User: The target is a response regulator from Sphaerotilaceae, possibly just one domain of it. How does this 76-residue minibinder sit on it?

Target sequence: MTAPRSLPRVLLFEPHFVMRRTIVSVARDLDVADVQDVSTIDRARALLAGGAYEGVVLDMDDASRTIDLLGEIRLGRFGSRSDAPVVVMAAELRRGEEEQLEALAVTQVLRKPFKIGELLKLVGGGRPSIAQVTR

Starting design: SRRLERLLRLFALLLLSEDNDEELIKKVEKELEEEEEELEEEDEDNEEDKKIIKEIKQYLEQYKEAYGFEDEEEEQ

Predicted starting complex, target first:
Amino acid sequence: MTAPRSLPRVLLFEPHFVMRRTIVSVARDLDVADVQDVSTIDRARALLAGGAYEGVVLDMDDASRTIDLLGEIRLGRFGSRSDAPVVVMAAELRRGEEEQLEALAVTQVLRKPFKIGELLKLVGGGRPSIAQVTR
Amino acid sequence: SRRLERLLRLFALLLLSEDNDEELIKKVEKELEEEEEELEEEDEDNEEDKKIIKEIKQYLEQYKEAYGFEDEEEEQ
């Protein structure tokens, strides 16, 4: 029996319990990611400071804080790769916010509501082997 | 708790489905309505459950608006 490994570690910041629980449960049930979840941006920053993640999912709960954290990731201030996939979840984007996220090389903005499969393709599908995820 | 767990599973199925399943939306709406009625009848403190219900309702409304389900029946 081969021990399972290679599930990407994914940090999830989502303040809303239902969506946070749902993402974690689906990722676990499908065996596509090892999700570490938090409900505040301060806790997300603490986890990034303490460990490395292969993907990051951030809610635009407070746009300026989320954009700042993405910037810190891209500047290489944490143990995670500065080019790690970062997906941002947003119900609405205000004028200028989409441009800011693009300037920071956000992997994708998912407008709420979105399908969890789309999210997991972006952070759970291991680079570069998409075929292993879709089998 | 029984009904709430069923509701959370149905919501997860809705969000995981690749298709916009109107029947599944209706099942989620039915379970929401029944859970709200149950929570209003309870004497116990159930504010956490009420918050969960509000959260699901908010996502479901956004979902219906984005995918156009709420206006199709008016065109008749």

Expert: Binder helices 1 and 3 cover a largely hydrophobic patch around target F17, V18 and M19, and reach the target loop carrying K112, P113 and K115. All structures and changes in binding here are computed, and none is confirmed by measurement.

User: What do the binder substitutions D19E, N20G and Y59F do?

Expert: The design ranks worse than the start. In helix 3, Y59 packs against target M19 and K112 and hydrogen-bonds to K112. F59, lacking the hydroxyl, loses that bond and lies against target H16 and M19. Binder loop positions 19 and 20 at most graze target K115. No single substitution can be blamed.

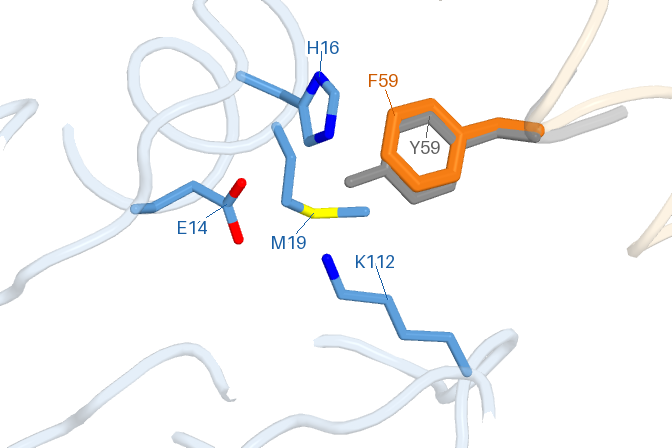
Y59F near target H16, M19 and K112, with the old side chain gray, the new one orange and target residues blue. Here and below, any dashes link polar atoms that lie close in one sampled model; the text counts only contacts that most of the models share.

User: What about E55M?

Expert: Predicted affinity decreases sharply, and no reliable pose emerges. From helix 3, E55 packs against target H16, F17 and V18 and hydrogen-bonds to the backbone of the latter two. Methionine cannot match a carboxylate as an acceptor, which probably explains the drop.

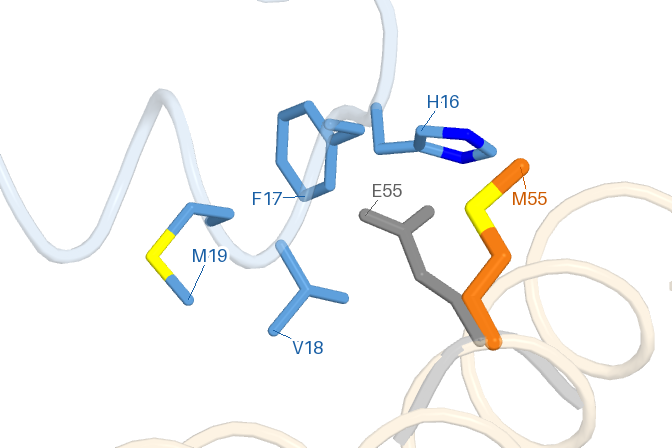
E55M, laid onto the earlier pose, beside target H16 through M19.

User: And S17W?

Expert: It scores below the start, with its placement uncertain. S17, in the loop after helix 1, hydrogen-bonds to target K115 through its backbone. Tryptophan may be too bulky there.

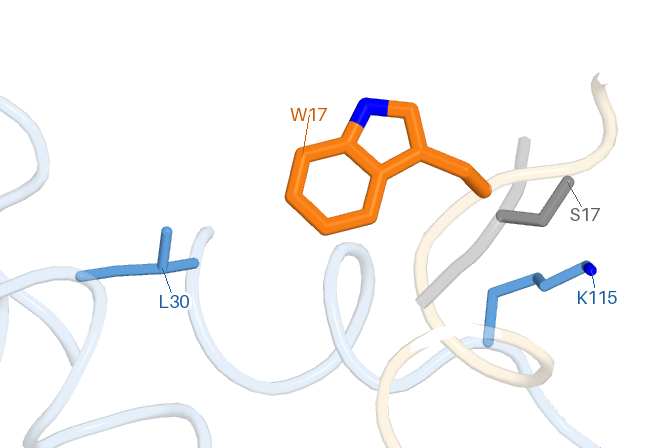
S17W with target L30 and K115.

User: Suppose F11I, Y59D and Y63F go in together.

Expert: The predicted effect is strongly negative, leaving no dependable pose. F11 in helix 1 rests on target V18, while Y63 in helix 3 touches target P113 and hydrogen-bonds to K115. The design removes two aromatic rings and Y63's hydroxyl, and puts a charge where Y59 meets target M19. Any of these could matter.

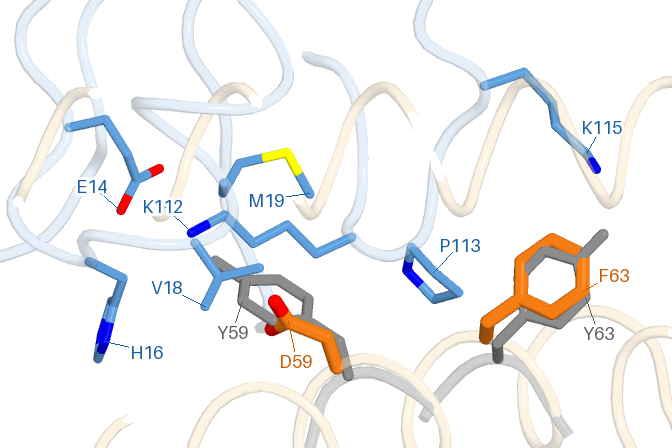
Y59D and Y63F, superimposed on the earlier pose, near target M19, K112, P113 and K115.

User: How do E55L and Y63K fare?

Expert: They rank far worse, and the binder cannot be placed reliably. Leucine cannot form E55's hydrogen bonds, and lysine replaces a ring with a positive charge near target K115. Both are plausible costs.

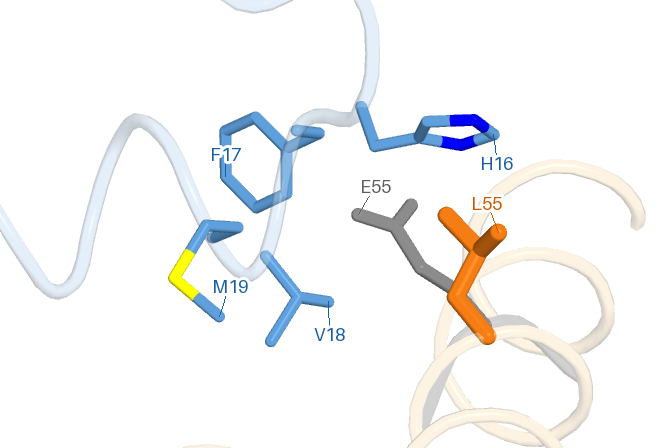
E55L, laid onto the earlier pose, with target H16 through M19.

User: What happens with Q62N?

Expert: Predicted affinity is essentially unchanged, so the start remains the current lead. Both amides pack against target P113 from helix 3, suggesting the shorter reach suffices. Binder Y59 adds contacts with target P113 and the F114 backbone, without evident benefit.

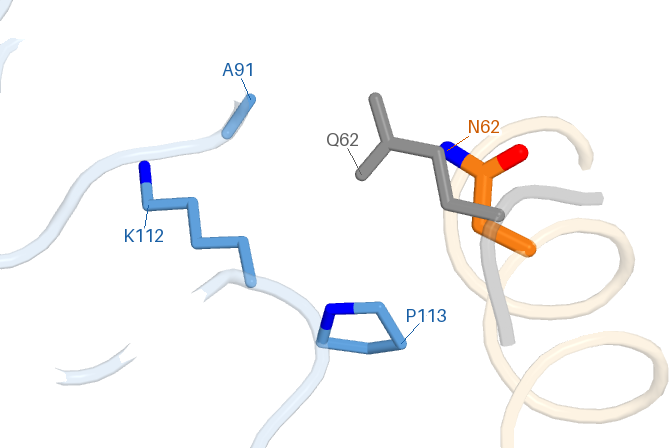
Q62N beside target A91, K112 and P113.

User: And L16A with D43G?

Expert: The modelled interface improves, making this the current lead. In helix 1, A16 keeps leucine's contact with target V26, and binder L15 now also reaches target T22. The smaller side chain may let the helix settle closer. Loop position 43 makes no lasting target contact either way, but its contribution cannot be separated.

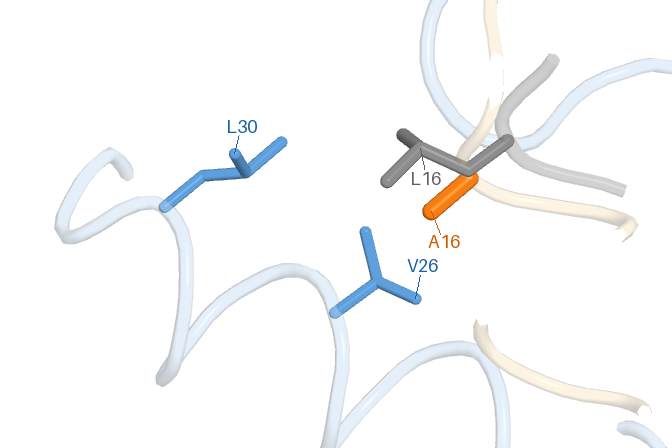
L16A facing target V26 and L30.

User: What do E5S and L15D do to that lead?

Expert: Predicted affinity decreases steeply, with no trustworthy pose. In helix 1, E5 forms a salt bridge with target R21. L15 nestles against target M19, T22 and I116 and shares a backbone hydrogen bond with I116. Serine gives up the charge pairing, and aspartate would put a charge in a mostly nonpolar site, so either could be responsible.

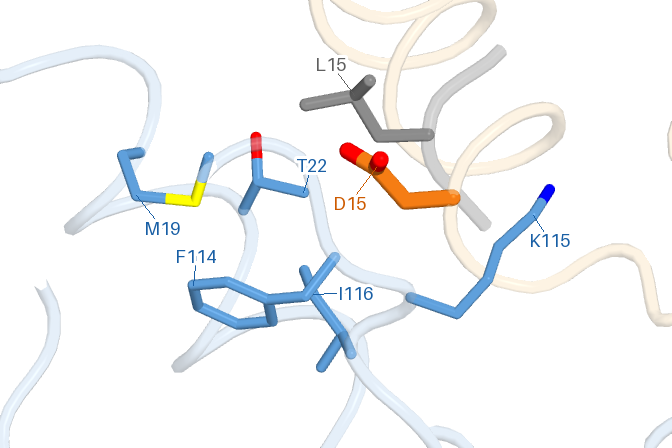
L15D among target M19, T22 and I116.

User: How about Y59F, Q62R and A66R?

Expert: This design scores above the current lead and replaces it. All three positions lie in helix 3. F59 keeps its contact with target M19 and trades K112 for P113, and R62 still packs on P113. Where A66 only touched P113, R66 also hydrogen-bonds to the target backbone at R111 and P113. Arginine's reach and hydrogen-bond donors may help, though no substitution is isolated.

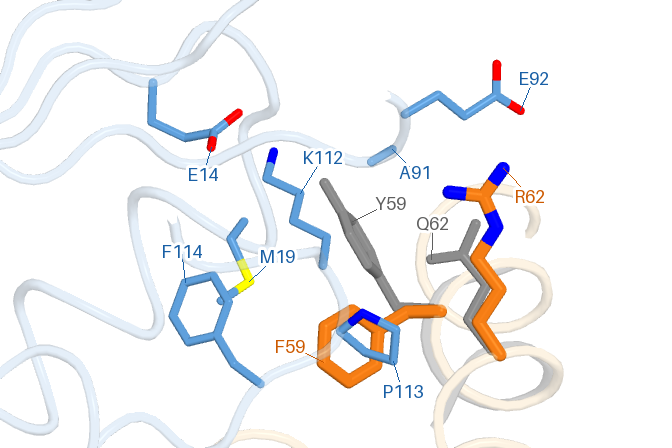
Y59F and Q62R near target M19, K112 and P113.

User: What about E55K with Y63N?

Expert: The predicted effect is heavily negative, and no convincing pose results. In the current lead, E55 hydrogen-bonds to the backbone of target V18 and M19, and a lysine side chain cannot accept such bonds. Asparagine also removes the ring that lies against target P113 and K115.

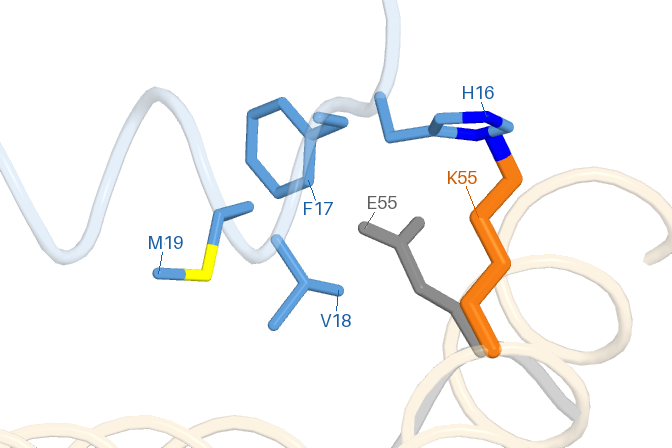
E55K, superimposed on the earlier pose, beside target H16 through M19.

User: And I56V with R66Q?

Expert: The modelled interface deteriorates greatly. In helix 3, V56 still touches target V18, with one carbon fewer than isoleucine. Q66 keeps the packing on target P113 but loses both of arginine's backbone hydrogen bonds. That loss is a likely cause, although thinner packing at 56 may contribute.

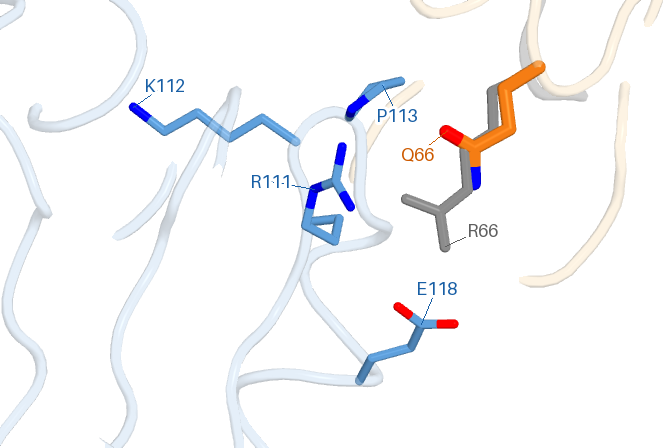
R66Q near target R111, K112 and P113.

User: What does R9D do?

Expert: Predicted affinity increases, and this becomes the current lead. R9 in helix 1 has no stable target contact, whereas D9 forms a salt bridge with target R21, joining binder E5. Binder L8 also gains contact with target F17. Replacing a like charge with an opposite one near R21 probably explains the gain.

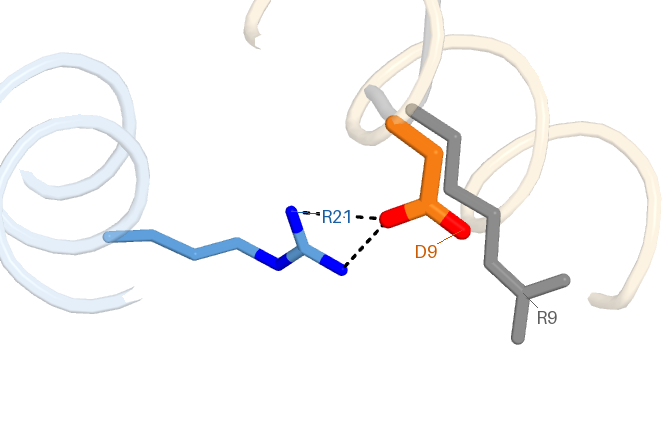
R9D with target R21.

User: How do N20T, K30R and I53A compare?

Expert: They score far below the current lead, without a reliable pose. None of the original residues, in a loop, helix 2 and helix 3 respectively, consistently touches the target, so contacts do not explain this. Trimming I53 might weaken the binder's own core.

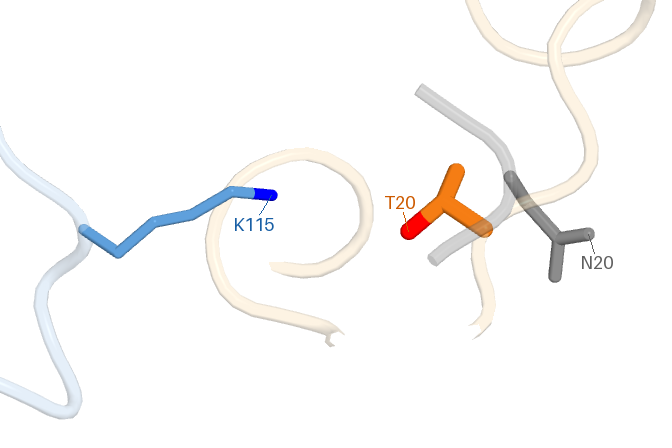
N20T, laid onto the earlier pose, near target K115.

User: What about E55Q, F59Y and R66Q?

Expert: The design ranks worse. Q55 keeps the hydrogen bond to target V18's backbone but loses the one to M19. Q66 likewise bonds to target P113's backbone but no longer to R111. Y59 adds contact with target K112 and a hydrogen bond to the F114 backbone, apparently too little to compensate.

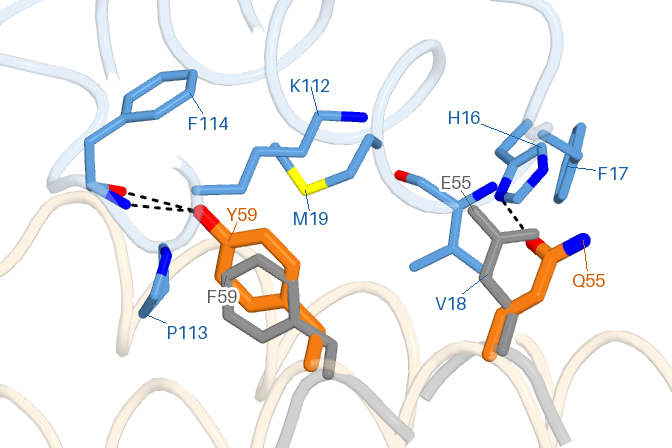
E55Q and F59Y with target V18, M19, K112 and F114.

User: And S17N?

Expert: The predicted effect is negative. The backbone hydrogen bond to target K115 survives, and binder A12 gains contact with target T22, but binder D21 loses its salt bridge to K115. As with tryptophan, a side chain larger than serine may disturb this loop's fit.

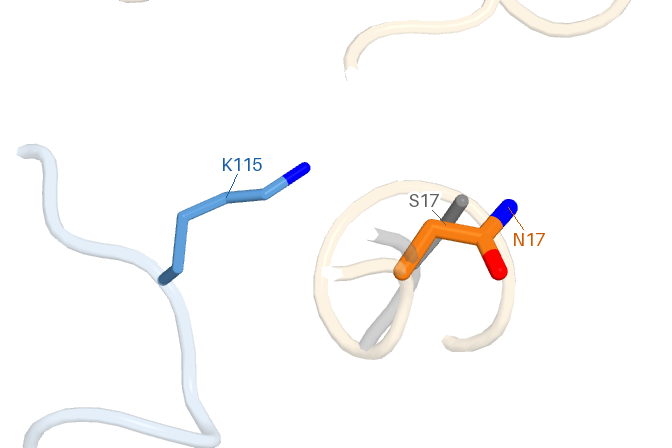
S17N beside target K115.

User: What happens with L8Q, A16F and R62F?

Expert: Predicted affinity decreases substantially, and the placement is uncertain. L8 in helix 1 packs against target F17, V18 and R21, a setting likely less suited to polar glutamine. F16 may crowd target V26, and F62 changes the side chain resting on target P113. Their separate effects are unknown.

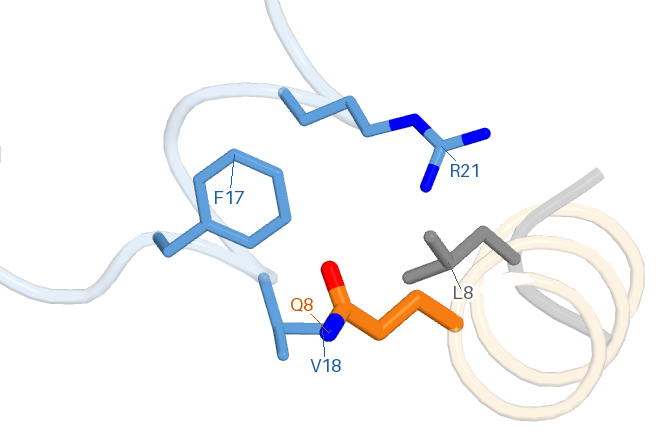
L8Q near target F17, V18 and R21.

User: Which design is best overall?

Expert: The one carrying R9D, L16A, D43G, Y59F, Q62R and A66R. It ranks far better than the start and has a confidently predicted interface.

Final design: SRRLERLLDLFALLLASEDNDEELIKKVEKELEEEEEELEEEGEDNEEDKKIIKEIKQFLERYKERYGFEDEEEEQ

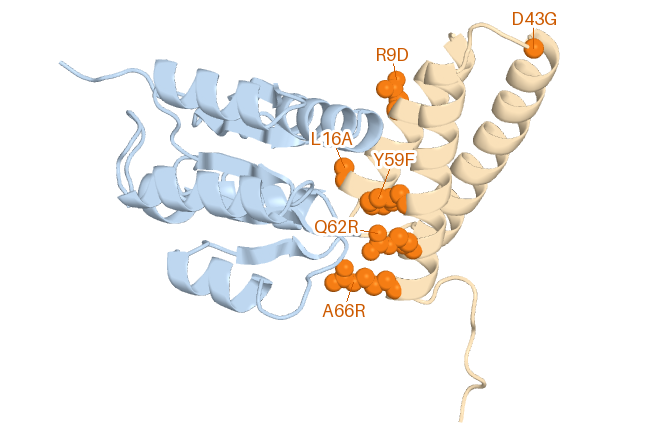
The whole final complex, with the target pale blue, the binder pale orange and side chains that differ from the start as orange spheres.

User: What does this target want from a binder?

Expert: The predictions favor hydrophobic side chains at binder positions 8, 11, 15, 52 and 56, covering target F17, V18, M19 and I116, with an aromatic ring at 59. Around them, they favor acids at 5 and 9 for target R21, and glutamate at 55 for the backbone of target V18 and M19. Along the target loop, they favor binder Y63 and D21 beside K115, and arginine at 66 reaching the backbone of R111 and P113.

Small residues appear to suit binder positions 16 and 17, while 62 tolerates some variation. The predictions argue against replacing E55, enlarging S17, shortening R66 or putting polar groups into the hydrophobic patch. Only E55M, R9D, Q62N and the two S17 substitutions stand alone, so the other preferences are inferred from contacts and combined changes.